Student: The target is dUTP diphosphatase from Dialister: MEEIRFERVKYAPEGIQLPVRSTKDAAGYDFYCPYDVEIPPDEIVIIRTYIKAKFPPDMVFMIFDRSSYGIKRRLMLPNNVFIIDADFYGNEKNDGNITIPVYNFGKETQVIKAGERFAQGVFTKFYKTIDDHATGVRKGGIGSTGR

The starting minibinder is: EKIYFHEMVKRFREKYGYSEAFEQLLPEAEDYYLFLDEMPDDEEILRRARKHLRRKFRKLLTLEQAEEVRRRFAEEFDSELGEEVLDMVVELLR

Tutor: All structures and binding effects here are predicted by computation, not measured.

Student: The first design mutates the binder with K10->R/R48->L. What do the old residues touch?

Tutor: K10 has no steady contact. Binder R48, in helix 3, lies against target D42, E43, I44 and Y103, with a salt bridge to D42 and hydrogen bonds to Y103 and the I44 backbone. Computed binding goes down sharply, and no reliable pose emerges. Leucine cannot form arginine's side-chain bonds, but this pair doesn't isolate the cause.

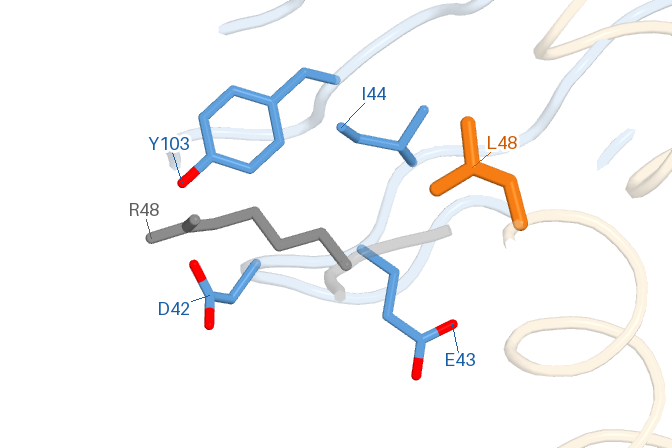
Binder R48->L overlaid on the starting pose near target D42, E43, I44 and Y103, with the old side chain gray, the new one orange and target residues blue. In every panel, a dashed line is a polar contact in that particular model; only those that persist from model to model count as bonds in the text.

Student: What about K10->R/Y16->F/M39->Y?

Tutor: K10 and Y16, in helix 1, make no lasting target contact, while loop residue M39 touches target N79. Predicted binding is much stronger, and this becomes the baseline. R10 and F16 stay off the interface, and Y39 meets target F82. Pairing aromatic rings plausibly helps, though the other mutations may contribute.

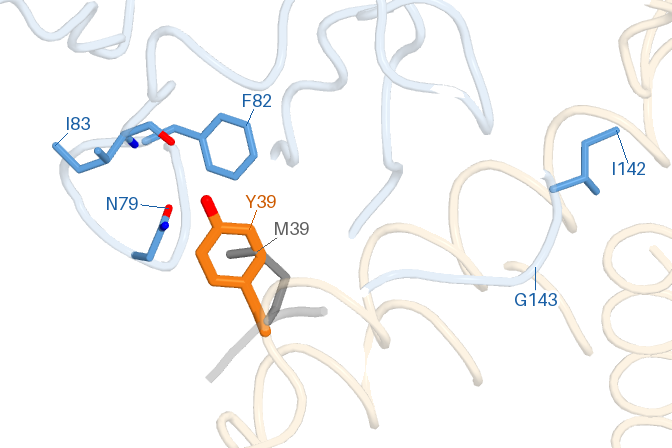
Binder M39->Y near target N79 and F82.

Student: With those carried forward, how does I45->L/L81->F fare?

Tutor: I45, in helix 3, rests on target I44 and P78; L81, in helix 5, grazes target K93. The calculation disfavors the pair, so the baseline stays. L45 keeps the same partners and F81 leans on K93. Binder R47 gains a salt bridge to target D42, while binder Y4 loses target K10. These shifts offer no clear explanation.

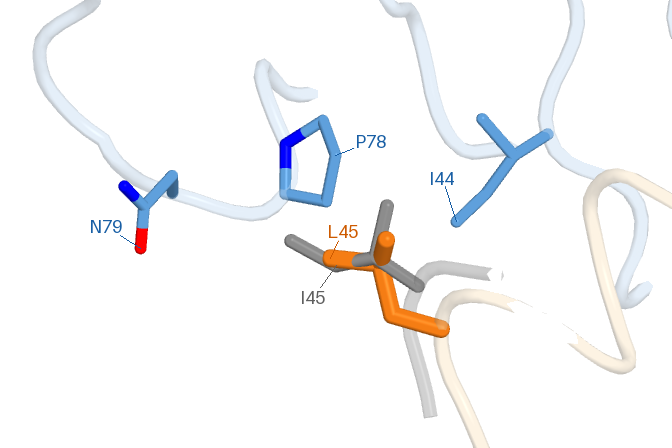
Binder I45->L near target I44, P78 and N79.

Student: And Y4->T/P27->M?

Tutor: Loop residue Y4 spreads across target K10, Y11, K93, N94 and D95. P27, in helix 2, has a backbone hydrogen bond to target R48. Computed binding is essentially unchanged, and neither mutation is kept. T4 retains only Y11, and M27 lies against target R48. Either tyrosine's broad contact is dispensable or methionine offsets its loss.

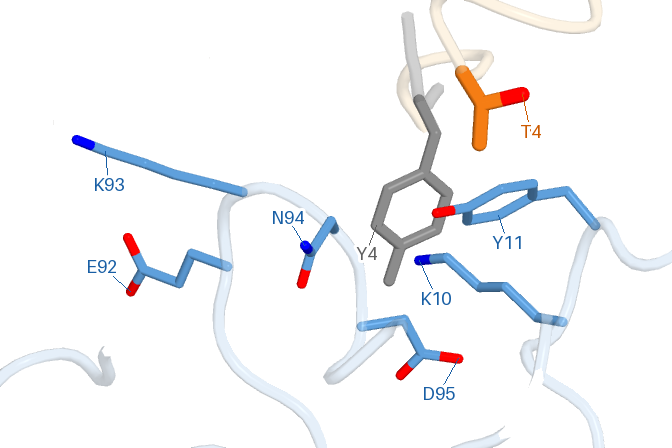
Binder Y4->T near target K10, Y11, K93, N94 and D95.

Student: What happens with E28->R/E38->F/I45->L?

Tutor: In helix 2, E28 brushes target R48 and E38 forms a salt bridge with target R138. I45 contacts target I44 and P78. Predicted binding is far weaker, with no dependable placement. Removing acids beside target arginines, and making one of them positive, probably spoils the charge match.

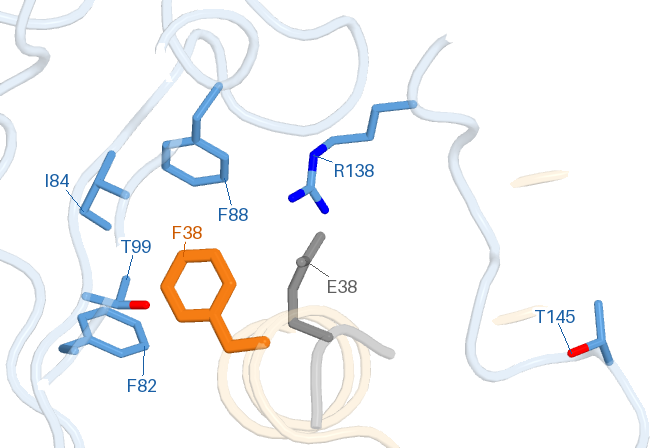
Binder E38->F near target F82, F88 and R138.

Student: How about E28->D/D31->N/F35->K?

Tutor: All sit in helix 2. E28 skims target R48, D31 pairs with that arginine and touches target T99, and F35 covers target I46, F82 and P101. This design is strongly disfavored by the calculation, and its pose is uncertain. Neutralizing D31 or putting a charge on a hydrophobic patch could each be responsible.

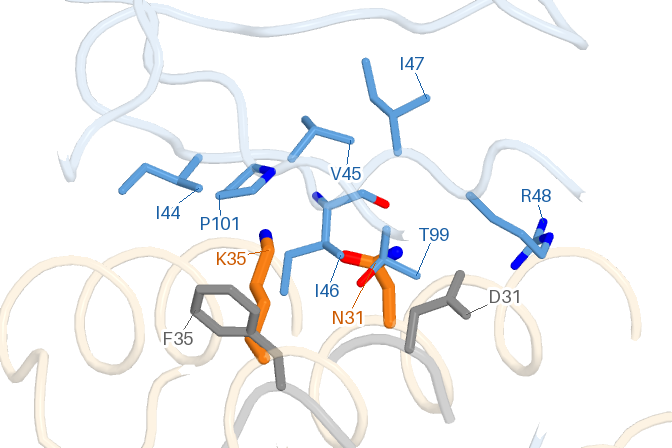
Binder F35->K and D31->N overlaid on the baseline pose near target I46, R48, T99 and P101.

Student: What does Y4->S/D37->E do?

Tutor: Y4 spans target K10, Y11 and K93 through D95. D37, in helix 2, makes a salt bridge with target K93 and touches T145. Computed binding goes down a long way. S4 only grazes Y11 and K93, and E37 loses the bridge despite keeping its charge. Binder H6 and Y32 also shift their contacts. Since the design with T4 held level, I suspect the longer acid fits poorly, but serine may matter too.

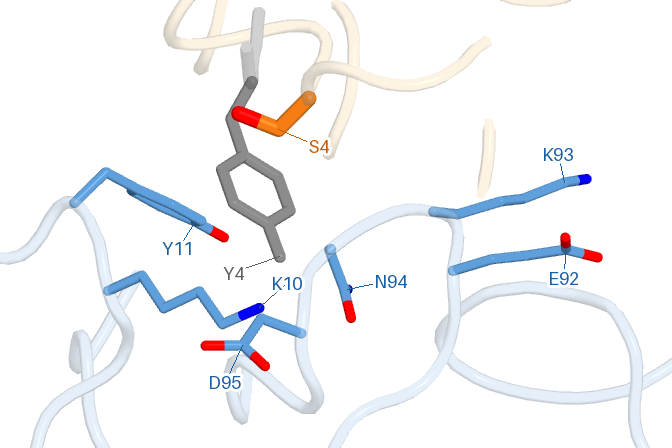
Binder Y4->S near target K10, Y11, K93, N94 and D95.

Student: Next is A49->L/H52->Y/R55->T.

Tutor: Along helix 3, A49 touches target I44, H52 hydrogen-bonds to target E43 and contacts V45, and R55 forms a salt bridge with E43. Predicted binding is much weaker, leaving no trustworthy complex. The larger residues at 49 and 52 may crowd the target strand, and threonine cannot replace arginine's charge.

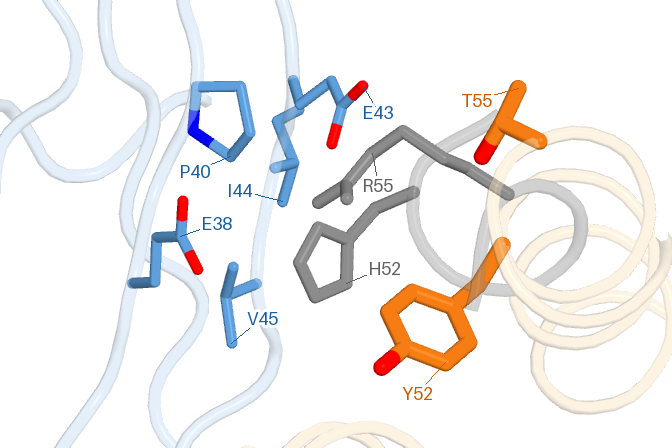
Binder H52->Y and R55->T overlaid on the baseline pose near target E43 and V45.

Student: And R48->W/G82->E?

Tutor: Binder R48 holds target D42, E43, I44 and Y103, while G82, in helix 5, has no steady partner. The calculation heavily disfavors this design and cannot place it with confidence. Tryptophan may be too bulky, or glutamate may disturb the binder's fold where glycine fitted.

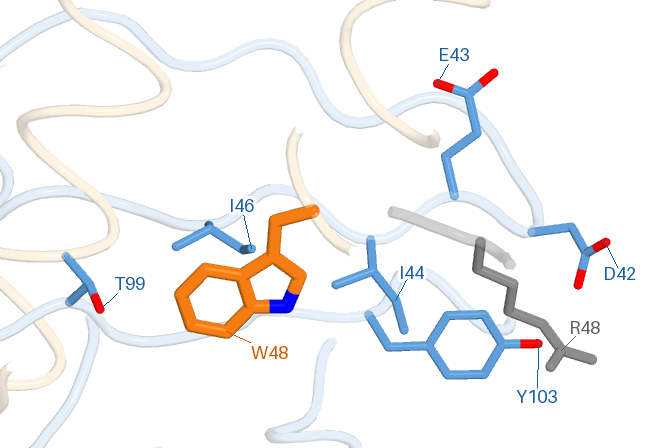
Binder R48->W overlaid on the baseline pose near target D42, E43, I44 and Y103.

Student: What about F35->N/R48->V/L81->V?

Tutor: F35 sits on target I46, F82 and P101, binder R48 on the stretch from D42 to I44 plus Y103, and L81 lightly meets K93. Computed binding goes down steeply, without a settled pose. Asparagine is a poor substitute for a hydrophobic ring, and valine is short and unfavorable in helices, so several causes are plausible.

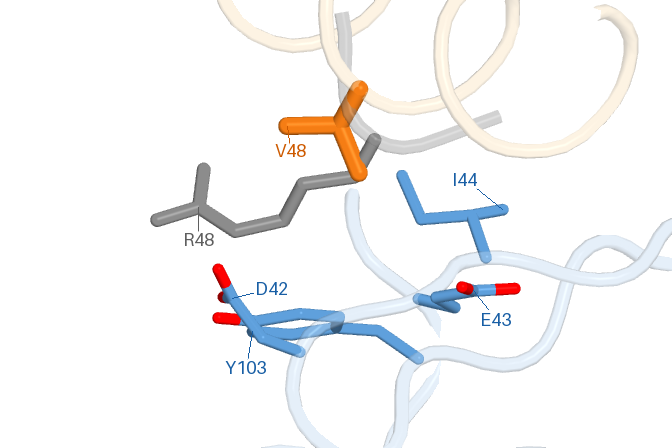
Binder R48->V near target D42, E43, I44 and Y103.

Student: How does D31->I/E38->D/K51->E come out?

Tutor: D31 and E38 pair with target R48 and R138 respectively, and K51, in helix 3, lies beside target E43. Predicted binding is far weaker, and the arrangement is unresolved. Charge pairing probably suffers: isoleucine removes an acid, aspartate shortens another, and glutamate brings negative charge toward E43.

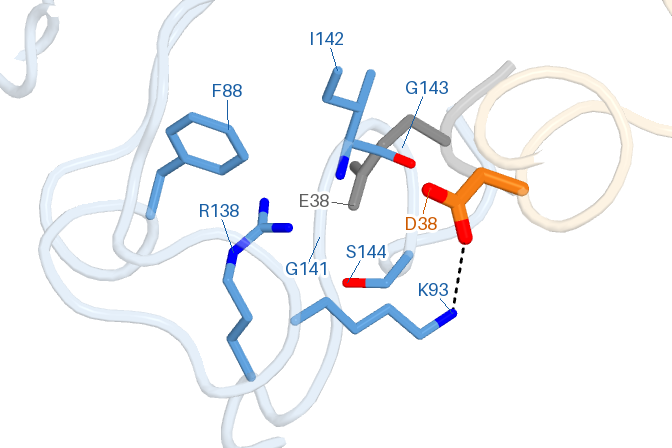
Binder E38->D near target R138, I142 and G143.

Student: What of D37->R/I45->L/G82->A?

Tutor: D37 bridges to target K93 and touches T145, I45 meets target I44 and P78, and binder G82 makes no steady contact. Computed binding goes down. R37 places a positive charge beside K93, L45 keeps its partners, and A82 stays clear. Binder Y32 gains backbone hydrogen bonds to target I44 and I46, while binder R48 loses E43. Repulsion is a likely cost, although L45 also appeared in earlier disfavored designs.

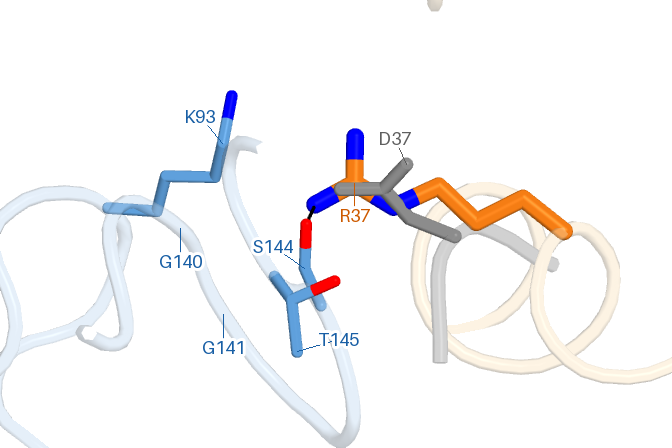
Binder D37->R near target K93 and T145.

Student: And H6->A/R48->L?

Tutor: H6, in helix 1, contacts target Y11, R48 and Y50. Binder R48 has its usual partners, target D42, E43, I44 and Y103. The calculation strongly disfavors the pair and yields no credible pose. Alanine probably gives up histidine's packing against the tyrosines, but its effect cannot be separated from leucine's.

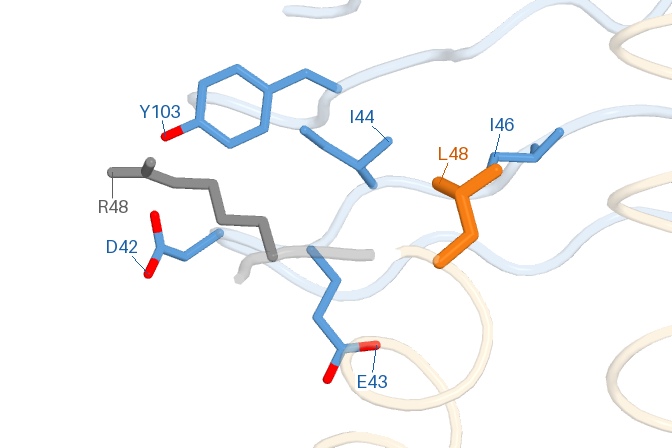
Binder R48->L overlaid on the baseline pose near target D42, E43, I44 and Y103.

Student: What happens with K51->M/R55->F/G82->L?

Tutor: K51 touches target E43, R55 forms a salt bridge with it, and binder G82 lacks a regular partner. Predicted binding is much weaker, with no clear docking position. Stripping positive charges from beside an acidic stretch is a likely cause; leucine at 82 might also strain the fold.

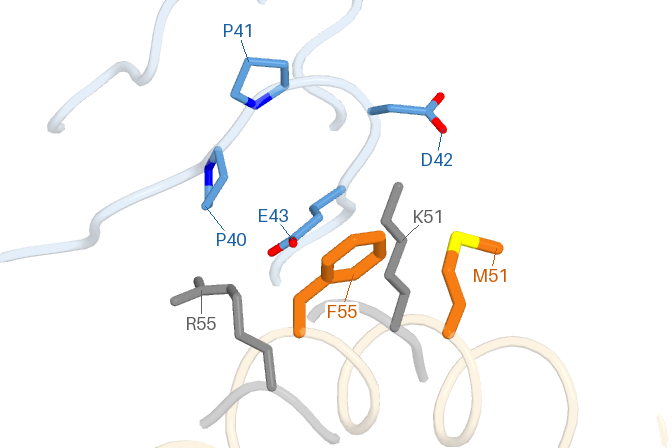
Binder R55->F and K51->M overlaid on the baseline pose near target P40, D42 and E43.

Student: How about I3->R/E28->N/F35->N?

Tutor: Loop residue I3 has no persistent contact, E28 just reaches target R48, and F35 covers target I46, F82 and P101. Computed binding goes down markedly, and the pose is unreliable. Every polar replacement of F35 has accompanied a large drop, suggesting that the ring matters, though it never changes alone.

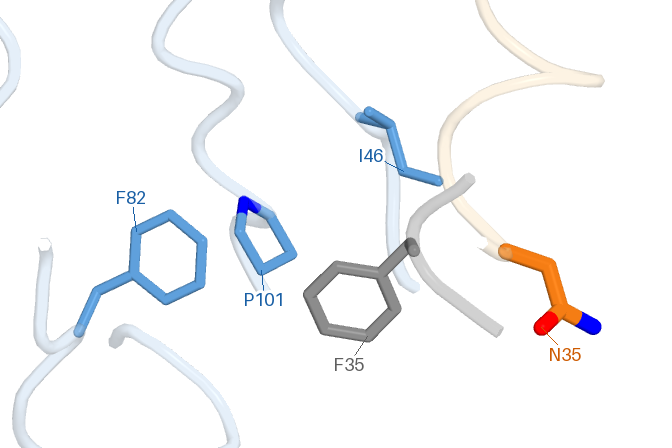
Binder F35->N near target I46, F82 and P101.

Student: And P27->M/R48->L?

Tutor: P27 has its backbone hydrogen bond to target R48, and binder R48 engages target D42, E43, I44 and Y103. Predicted binding is stronger, making this the new baseline. M27 lightly touches target R48 and Y50. L48 keeps arginine's neighbors and the backbone bond to I44, but loses the salt bridge and the bond to Y103. Binder K51 gains a hydrogen bond to D42's backbone. Leucine's packing may suffice in this setting, and replacing proline may steady helix 2. The contacts don't explain why L48 fared so differently earlier, so credit belongs to the pair.

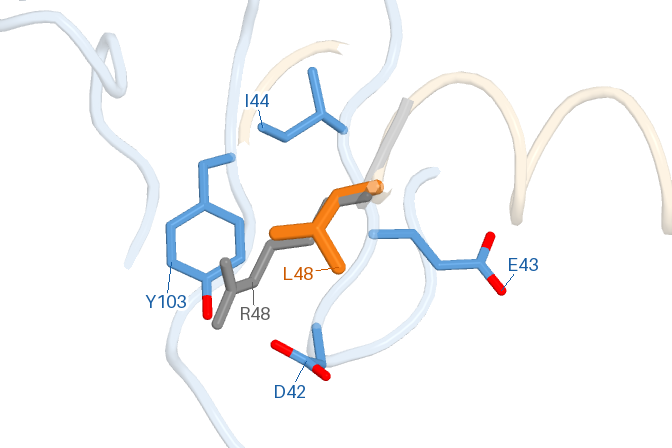
Binder R48->L near target D42, E43, I44 and Y103.

Student: Which design is best overall?

Tutor: That one, carrying K10->R/Y16->F/P27->M/M39->Y/R48->L. Its interface is confidently modelled, and its predicted binding is far stronger than the start's: EKIYFHEMVRRFREKFGYSEAFEQLLMEAEDYYLFLDEYPDDEEILRLARKHLRRKFRKLLTLEQAEEVRRRFAEEFDSELGEEVLDMVVELLR

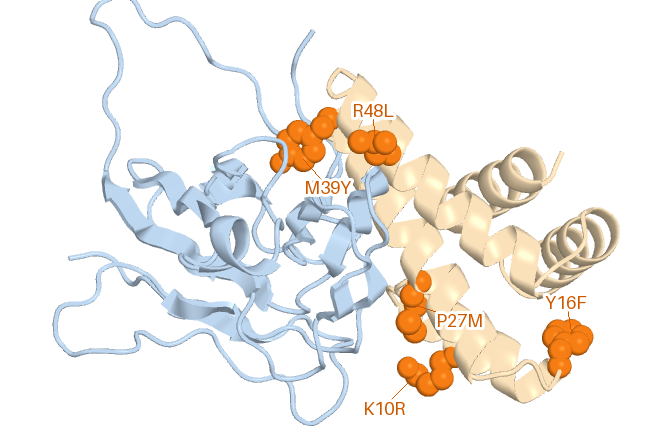
The final complex, with the target pale blue, the binder pale orange and side chains that differ from the start as orange spheres.

Student: So what does this target want from a binder?

Tutor: The predictions favor hydrophobic packing bordered by matched charges, though the mutations came in groups and individual roles are inferred. Binder F35 and Y39 supply aromatic rings for the patch formed by target I46, F82 and P101. Around target I44, the favored set is isoleucine at binder 45, a small alanine at 49, and arginine at 48 or leucine there together with M27. Binder Y4 and H6 cover target Y11 and its neighbors.

Binder acids D31, D37 and E38 suit target R48, K93 and R138 respectively, while binder K51, H52 and R55 suit the acidic stretch at target D42 and E43. The calculations argue against polar residues at binder 35, resizing or removing those acids, stripping the positive charges at 51 and 55, and placing like charges face to face.